Student: How does an antibody grip a surface where acidic side chains, costly to strip of water, sit among exposed hydrophobic ones? That is the problem on this response regulator from Verrucomicrobiota.

The target: MALQAGFVWDARVNHLPVIAILDDEPKLRKALRRLLVAHGFAVVTFEHGDDLILALSAQPLDCLLLDLHMESTNGFDVLEAIAARGITTPVVVITGHGEPDIASRVMAMGASSYLNKPVDESSLLAAIGEAIGTRSSSWKPPL

The starting Fv: VH: QVQLVQSGAEVKKPGSSVKVSCKASGYDFDDYSMHWVRQAPGQGLEWMGWINVEDDLTQYNEKFKGRVTITADKSTSTAYMELSSLRSEDTAVYYCARLSSRNSYWGQGTTVTVSS VL: DIQMTQSPSSLSASVGDRVTITCKASQNVITFFAWYQQKPGKAPKSLISSASNLQSGVPSRFSGSGSGTDFTLTISSLQPEDFATYFCQQRSVPPFTFGQGTKVEIK

The two are predicted to dock like this:
């Protein structure tokens, strides 16, 4: 079964890595999309974890940016769902300041890495590149 | 005052198609996904599919075997569900819904009657 | 498809009663789970998302609990407007299946 999604489908034909973003704040989703598109990524965004799980069920995406500071979705439940369903999409977790034990917990649950807010551009791009590199050798970071 | 306003009731013959509209207002249409759910008379609820409006991603309940197509028109803030090759068992009320963690909204429903 | 089984199918209760409705999923759905209320001739109304998150505008007498396969909707003190049919839904594995419904009637 395949998603009937023009953007995600077109990105795979064009060999662009596809980054999923799960964050319940529209302005942040739009800002991250603009940043990542400018750096050679295709992007899909989700407000609600249930909708992300739908997309991951249809086909693997190349990397997930998971914001733990959401009212909509418990980010740990997303990590649990990914593991329980055998989904190999690498996950870069974005966490808030002042939560020192969260980083070790998300890594124990299978996250590829974590970043503390506020997230700077170079750290985010490096984390994504490392995550994609451990899963797929066909992608190369943009110059 | 988020609102989802659906098109009016339809009576269709078996083998034809129906396209139900769902016009959204009171929020930025592109920021949220839309689900479609139907309910046959005297029956429970059945999920038909979903669209991520921003990225034009869709997924459908396999029960419909490619008979359902969900689309969205960002310029008119309107989602659509088209069901083809209609059968008598497709007689139902069809709902659109924006389902979120705290603020979910449902359309009023569109009755589709399939009879010969 | 994940089967969602509600218990009971119907119940009779008086205003002020504590009402409990259960829903069992045939597979682990974690907390990707919702509750809905529907009155005759009306669209469903969302009550609870993510197993326990109360929707805006829903009275605090409604609460949800559970994870995995066993979920509960509780109405702590039933009000006249709460007589309706209640549906559970899993949102973990497509298709997002609903329970068959629980009708709450006035005694």
């Amino acid at each position: 079964m395949a998603l009937q999604a023009g953007f995600v489908w077109d990105a795979r034909v064009n060999h662009l890595p596809v980054i999923a973003i799960l964050d319940d704040e529209p302005k942040l989703r739009k800002a991250l999309r603009r940043l990542l598109v400018a750096h050679g990524f295709a992007v899909v965004t989700f407000e609600h974890g249930d909708d992300l799980i739908l997309a991951l069920s249809a086909q693997p995406l190349d990397c997930l940016l998971l914001d733990l500071h959401m009212e909509s979705t418990n980010g740990f439940d997303v990590l649990e769902a990914i593991a329980a369903r055998g989904i190999t999409t690498p996950v870069v977790v974005i966490t808030g300041h002042g939560e020192p034990d969260i980083a070790s917990r998300v890594m124990a649950m299978g996250a590829s890495s974590y970043l503390n807010k506020p997230v700077d551009e170079s750290s985010l791009l490096a984390a994504i590149g490392e995550a994609i590199g451990t899963r797929s050798s066909s992608w190369k970071p943009p110059l | 005052q988020v609102q989802l306003v659906q098109s009016g009731a339809e009576v269709k013959k078996p083998g034809s198609s129906v396209k139900v509209s769902c016009k959204a207002s009171g929020y930025d249409f592109d920021d949220y996904s839309m689900h479609w759910v139907r309910q046959a008379p005297g029956q429970g609820l059945e999920w038909m599919g979903w669209i991520n409006v921003e990225d034009d991603l869709t997924q459908y309940n396999e029960k419909f075997k490619g008979r359902v197509t969900i689309t969205a028109d960002k310029s008119t803030s309107t989602a659509y569900m088209e069901l083809s090759s209609l059968r008598s068992e497709d007689t139902a009320v069809y709902y659109c819904a924006r389902l979120s963690s705290r603020n979910s909204y449902w359309g009023q429903g569109t009755t589709v009657t399939v009879s010969s | 498809d994940i089967q969602m089984t509600q218990s009971p199918s119907s119940l009779s209760a008086s205003v002020g009663d504590r009402v409990t409705i259960t829903c069992k999923a045939s597979q682990n759905v974690i907390t990707f789970f919702a509750w809905y209320q529907q009155k005759p001739g009306k669209a469903p109304k969302s009550l609870i998302s993510s197993a326990s998150n109360l929707q805006s505008g829903v009275p605090s007498r409604f609460s949800g609990s559970g994870s995995g396969t066993d979920f509960t909707l509780t109405i702590s003190s039933l009000q006249p407007e709460d007589f309706a049919t209640y549906f559970c839904q899993q949102r973990s594995v497509p298709p997002f299946t609903f329970g068959q419904g629980t009708k709450v009637e006035i005694k």

Tutor: Generally, by giving buried charges polar partners and covering the greasy patches. Our structures and outcomes are computed, so real binding may differ. Numbering is sequential along each chain. Binder residues are marked heavy or light, and the rest are the target's.

Student: Heavy Asp55 pairs with Arg33 and touches Val44 and Thr45, heavy Arg102 pairs with Glu71, and light Arg91 with Asp50 and Asp51. Does heavy Asp55→Trp + heavy Arg102→Asp + light Arg91→Gln push predicted affinity up or down?

Tutor: Far down, with no reliable docking. Removing salt bridges across the site probably costs too much.

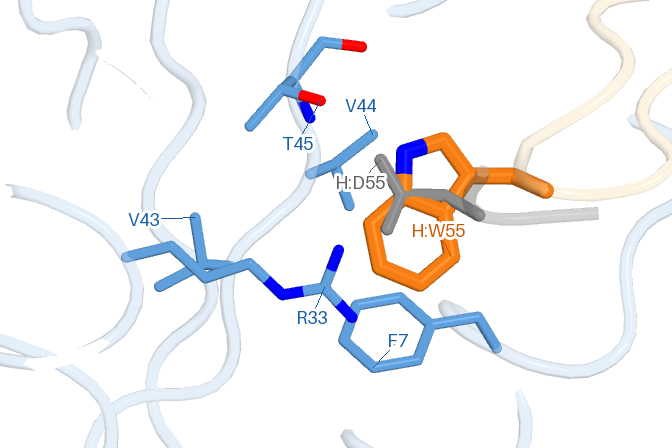
Heavy Asp55→Trp near Arg33, Val44 and Thr45, with the old side chain gray, the new orange and target residues blue. These views use one predicted model apiece and draw its polar contacts as dashes; the discussion ignores those that don't recur across predictions.

Student: Heavy Ser33 hydrogen-bonds to Asp51, heavy Ser101 touches Ser72, and light Ile30 covers Asp77, Glu80 and Ala81. Would heavy Ser33→Leu + heavy Ser101→Gly + light Ile30→Thr be an upgrade?

Tutor: No, a large predicted downgrade, with no settled placement. Leucine cannot offer Asp51 a hydrogen bond, which may contribute.

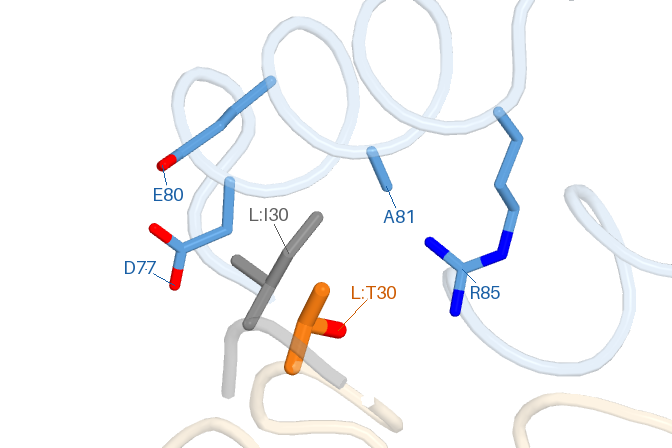
Light Ile30→Thr near Asp77, Glu80 and Ala81.

Student: Heavy Thr58 grazes Gln4, light Phe32 lies against Asp50, Ile53, Asp77, Val78 and Ala81, and light Arg91 holds its aspartates. How does heavy Thr58→Tyr + light Phe32→Asn + light Arg91→Asn affect the favourability of binding?

Tutor: It falls sharply in the prediction, and the docking is uncertain. Asparagine presumably replaces neither the ring's surface nor the positive charge.

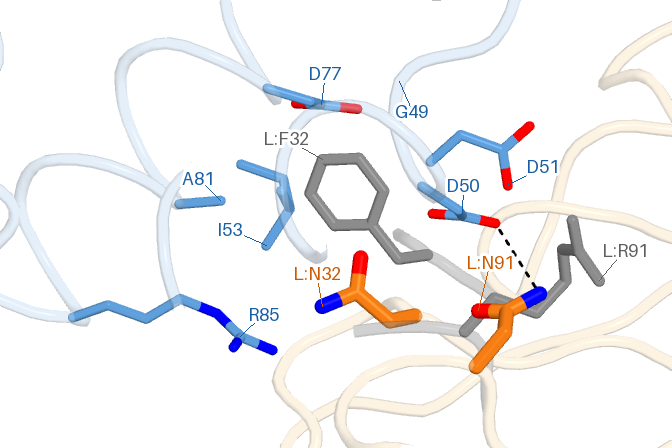
Light Phe32→Asn + light Arg91→Asn near Asp50, Asp51 and Ile53.

Student: Heavy Tyr32 rests on Glu47, heavy Ser33 bonds to Asp51, and heavy Asp55 pairs with Arg33. Would heavy Tyr32→Pro + heavy Ser33→Val + heavy Asp55→Phe bind any differently?

Tutor: Yes, much more weakly, as modelled. The phenylalanine reaches Val18 and Val44, but the proline leaves Glu47 and the valine merely touches Asp51. New packing apparently cannot repay the lost polar bonds.

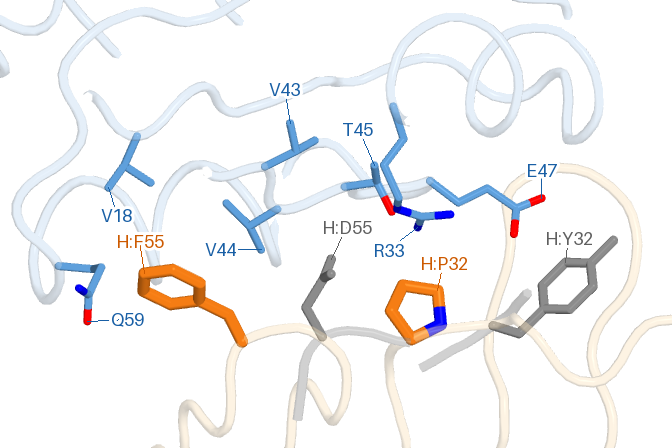
Heavy Asp55→Phe + heavy Tyr32→Pro near Val18, Arg33, Val44 and Glu47.

Student: Heavy Asp31 pairs with Lys30, heavy Asn52 bonds to Thr45's backbone, and heavy Ser101 touches Ser72. Up or down for heavy Asp31→Gln + heavy Asn52→Ile + heavy Ser101→Asp?

Tutor: Predicted affinity goes far down, without a trustworthy arrangement. Perhaps the added aspartate is repelled by this acidic face.

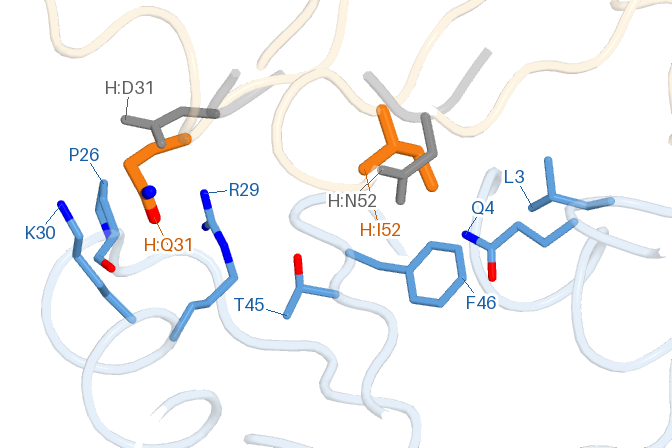
Heavy Asp31→Gln + heavy Asn52→Ile near Arg29, Lys30 and Thr45.

Student: Heavy His35 bonds to Asp51, light Phe32 covers the Ile53 patch, and light Ser92's backbone bonds to Arg85. Suppose someone tries heavy His35→Ser + light Phe32→His + light Ser92→Glu. An upgrade?

Tutor: No, a large computed downgrade, with no dependable fit. Serine may be too short for Asp51, and histidine too polar for that patch.

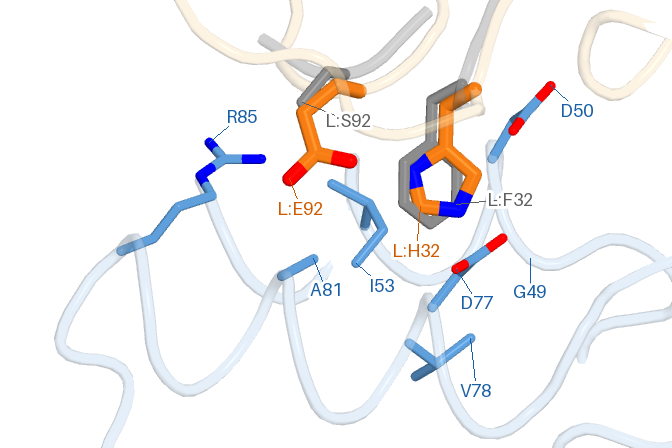
Light Phe32→His + light Ser92→Glu, overlaid on the baseline's pose, near Ile53, Val78 and Arg85.

Student: In CDR-H2, heavy Trp50 touches Phe46 and Leu54 and bonds to Asp51, heavy Asp55 pairs with Arg33, and heavy Gln59 touches Leu54. What does heavy Trp50→Arg + heavy Asp55→Thr + heavy Gln59→Tyr do to binding?

Tutor: It becomes less favourable in the model. The arginine pairs with Asp51 and the tyrosine keeps Leu54, but the Phe46 contact goes, and the threonine retains only Val44. The new salt bridge seems insufficient compensation.

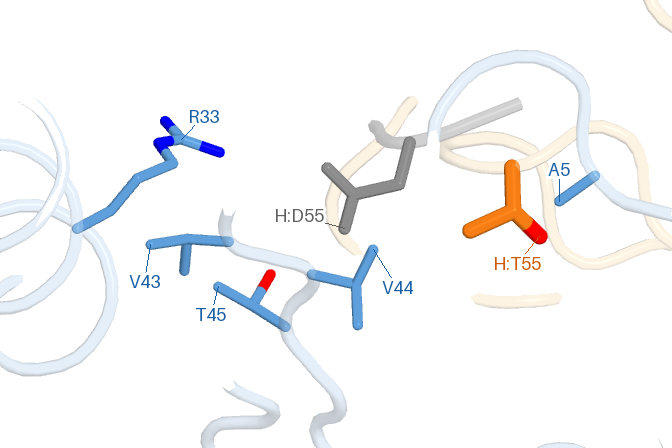
Heavy Asp55→Thr near Arg33, Val44 and Thr45.

Student: Heavy Asp31 pairs with Lys30, heavy Glu54 with Arg33, and light Phe32 covers its patch. Any difference with heavy Asp31→Phe + heavy Glu54→Lys + light Phe32→Leu?

Tutor: Yes, far weaker expected binding, and no convincing complex. Lysine facing Arg33 is one plausible culprit.

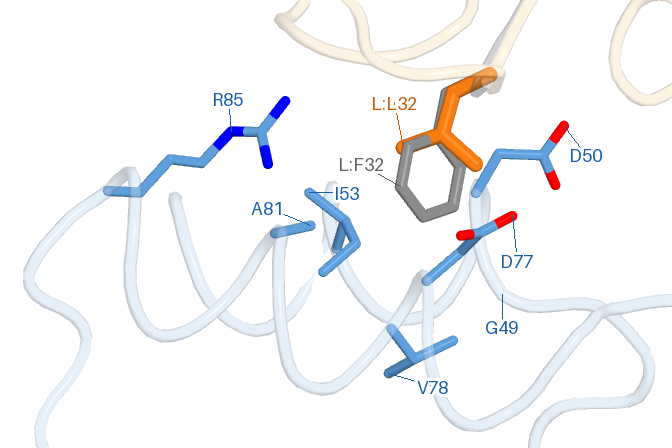
Light Phe32→Leu near Ile53, Val78 and Ala81.

Student: Heavy Asp56 skims Gln4, Ala5 and Gly6, and light Pro94 sits on Leu54. Which way does heavy Asp56→Glu + light Pro94→Ile push affinity?

Tutor: Down, by prediction. The glutamate finds no lasting partner, the isoleucine keeps Leu54, and light Ser50 loses its bond to Ser72. Proline may have been shaping CDR-L3.

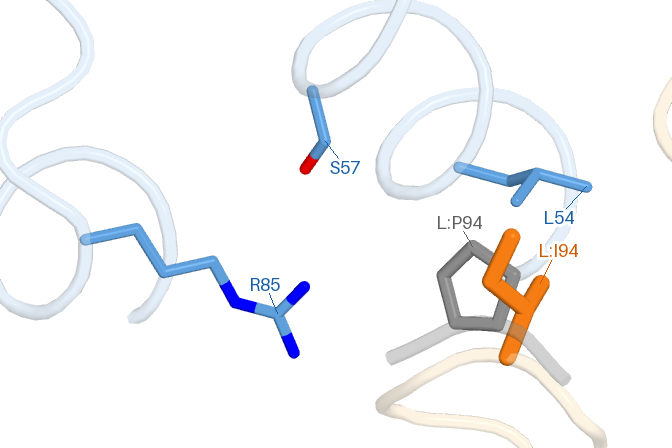
Light Pro94→Ile near Leu54 and Ser57.

Student: Heavy Asp31 meets Pro26, Arg29 and Lys30, and heavy Leu57 touches Val44. Is heavy Asp31→Ser + heavy Leu57→Pro an upgrade?

Tutor: No, a modelled downgrade. The serine keeps only a backbone bond to Arg29, and the proline trades Val44 for Trp9. Either loss could matter. The start remains our baseline.

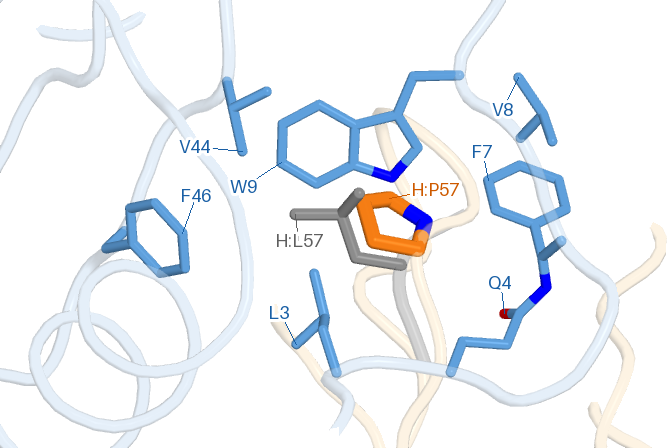
Heavy Leu57→Pro near Trp9 and Val44.

Student: Heavy Gln59 touches Leu54, and light Thr31 bonds to and leans on Asp77. How does favourability respond to heavy Gln59→Glu + light Thr31→Ser?

Tutor: It goes up in the prediction, so this becomes the baseline. The glutamate adds Ala58, the serine only brushes Asp77, and heavy Leu99 gains a backbone bond to His48. The binder may sit better, though the contacts give no clear reason.

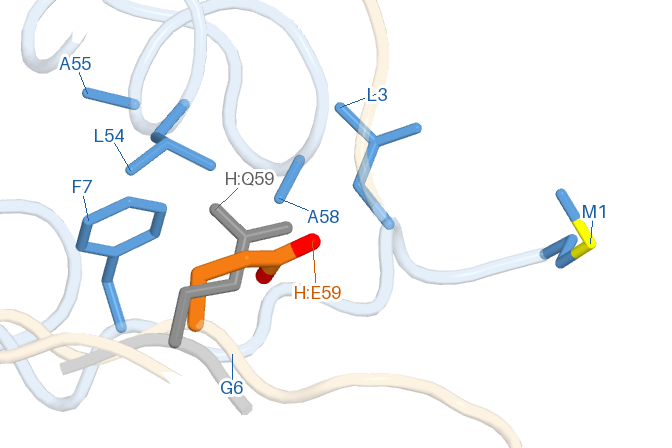
Heavy Gln59→Glu near Leu54 and Ala58.

Student: Heavy Glu54 pairs with Arg33, heavy Glu59 touches Leu54 and Ala58, and light Ser92 bonds to Arg85. Would heavy Glu54→Gln + heavy Glu59→Leu + light Ser92→Leu change binding?

Tutor: Yes, it is predicted to be stronger, and all three carry forward. The glutamine bonds to Arg33 and to Thr45's side chain and backbone, probably because an amide both donates and accepts. Heavy Leu59 rests on Ala58, while light Leu92 covers Ala81 and Arg85 and bonds to the latter through its backbone.

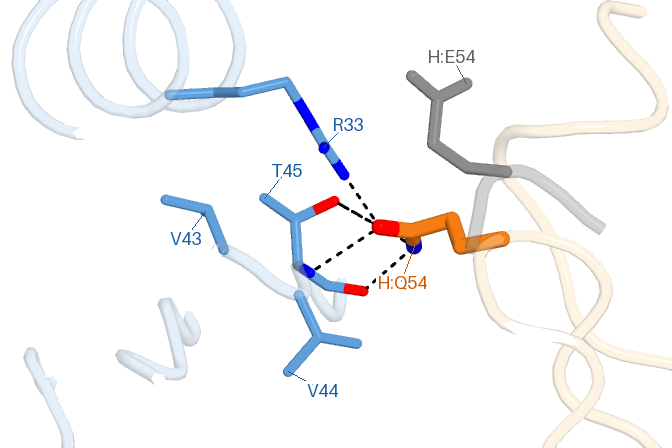
Heavy Glu54→Gln near Arg33 and Thr45.

Student: Light Ile30 covers Asp77, Glu80 and Ala81, light Leu92 covers Ala81 and Arg85, and light Phe96 touches Leu54. Your opinion on light Ile30→Tyr + light Leu92→Trp + light Phe96→Met: up or down?

Tutor: Far down in computed affinity. The tryptophan and methionine keep their partners, but the tyrosine shifts to Glu80 and Ala84, and heavy Trp47 loses Leu54. The bigger rings may crowd that helix.

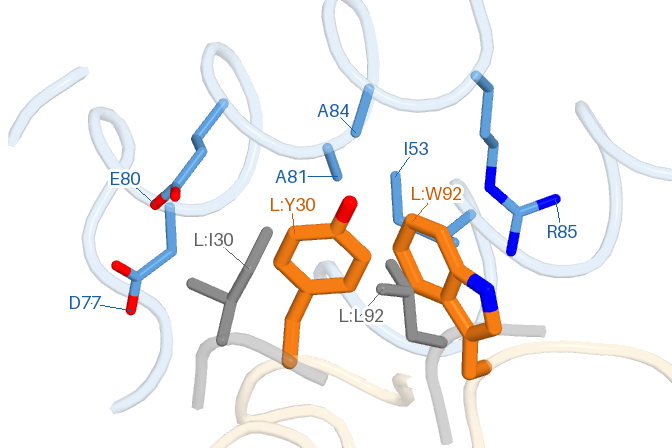
Light Leu92→Trp + light Ile30→Tyr near Glu80, Ala81, Ala84 and Arg85.

Student: Heavy Ser33 bonds to Asp51, and light Leu92 lies on Ala81 and Arg85. Would heavy Ser33→Thr + light Leu92→Ser be an upgrade?

Tutor: No, a predicted downgrade. The threonine keeps Asp51 and the serine bonds to Arg85, but leucine's packing is gone, and heavy Gln54 loses its bond to Arg33. Nonpolar cover may be worth more here than another hydrogen bond.

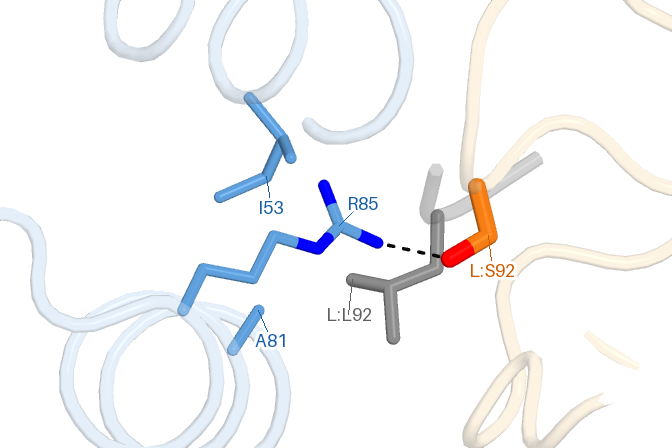
Light Leu92→Ser near Ala81 and Arg85.

Student: Heavy Ser100 grazes Glu47 and His48, and light Asn28 grazes Glu80. How is favourability affected by heavy Ser100→Gly + light Asn28→Pro?

Tutor: It is essentially unaffected in the model, so the baseline stays. The glycine still grazes both and the proline has no regular contact, suggesting that these positions contribute little.

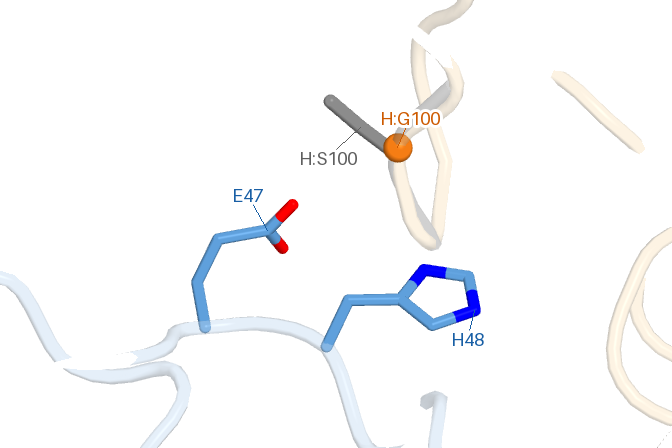
Heavy Ser100→Gly near Glu47 and His48.

Student: Heavy Gln54 bonds to Arg33 and Thr45, light Ser31 to Asp77, and light Phe32 spans its patch. Would heavy Gln54→Leu + light Ser31→Thr + light Phe32→Leu bind differently?

Tutor: Yes, more weakly, by prediction. The threonine holds Asp77, but heavy Leu54 hardly reaches Arg33, and light Leu32 touches only Asp50 and Ala81. Lost hydrogen bonds and reduced cover probably both count.

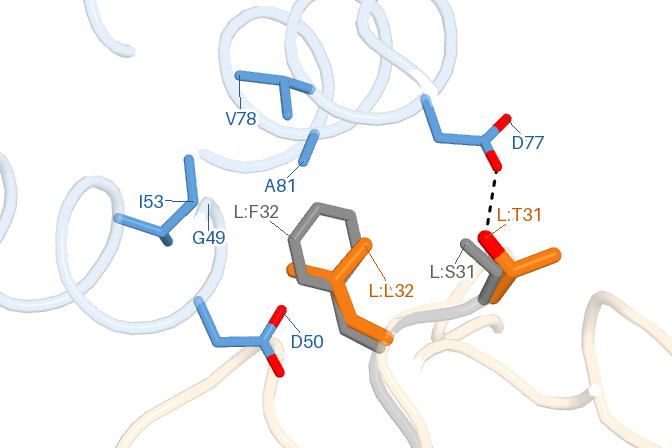
Light Phe32→Leu + light Ser31→Thr near Asp50, Ile53, Asp77 and Ala81.

Student: Heavy Asp55 now touches only Val44, heavy Leu57 meets the target's Ala55, Ala58 and Gln59, and light Phe96 touches Leu54. Up or down with heavy Asp55→Asn + heavy Leu57→Ile + light Phe96→Asn?

Tutor: Predicted affinity goes up, and we keep these swaps. Heavy Asn55 holds Val44 and bonds to the target's Gln59, the isoleucine keeps Ala58 and Gln59, and light Asn96 scarcely touches Leu54. Replacing an unpaired charge with a bonding amide may explain the gain.

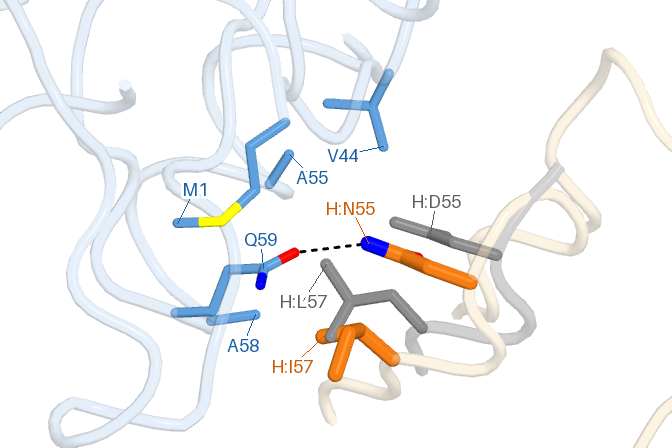
Heavy Leu57→Ile + heavy Asp55→Asn near Val44, Ala58 and Gln59.

Student: Which design is best overall?

Tutor: That one, predicted to bind far better than the start, with a confidently modelled interface: VH: QVQLVQSGAEVKKPGSSVKVSCKASGYDFDDYSMHWVRQAPGQGLEWMGWINVQNDITLYNEKFKGRVTITADKSTSTAYMELSSLRSEDTAVYYCARLSSRNSYWGQGTTVTVSS VL: DIQMTQSPSSLSASVGDRVTITCKASQNVISFFAWYQQKPGKAPKSLISSASNLQSGVPSRFSGSGSGTDFTLTISSLQPEDFATYFCQQRLVPPNTFGQGTKVEIK

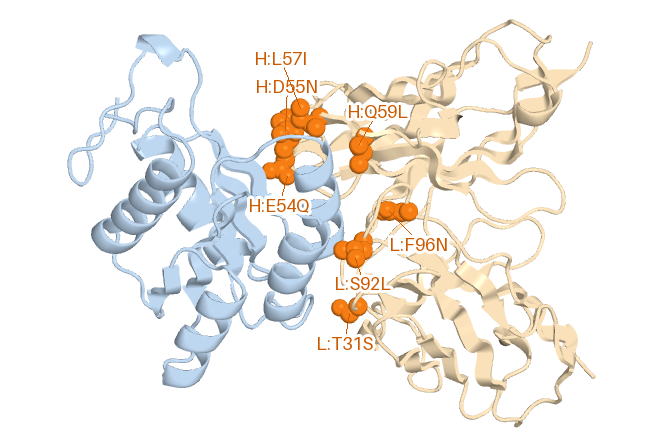
The whole final complex, target pale blue and binder pale orange, with side chains that differ from the start as orange spheres.

Student: So what does this target want?

Tutor: The swaps came in groups, so individual credit is inferred. The predictions favor a positive charge and hydrogen-bond donors at Asp50 and Asp51, supplied by light Arg91, heavy His35 and heavy Trp50. They favor the ring of light Phe32 over Ile53, Val78 and Ala81, flanked by aliphatic light Ile30 and light Leu92, with light Ser31 bonding to Asp77.

Around Leu54 and Ala58 they favor nonpolar cover from heavy Trp47, heavy Ile57, heavy Leu59 and light Pro94. Beside Arg33, Thr45 and Gln59, they favor neutral amides, heavy Gln54 and heavy Asn55. They count against stripping the central aspartates of partners, shrinking light Phe32, adding bulky rings near Ala81, and making those amide positions hydrophobic.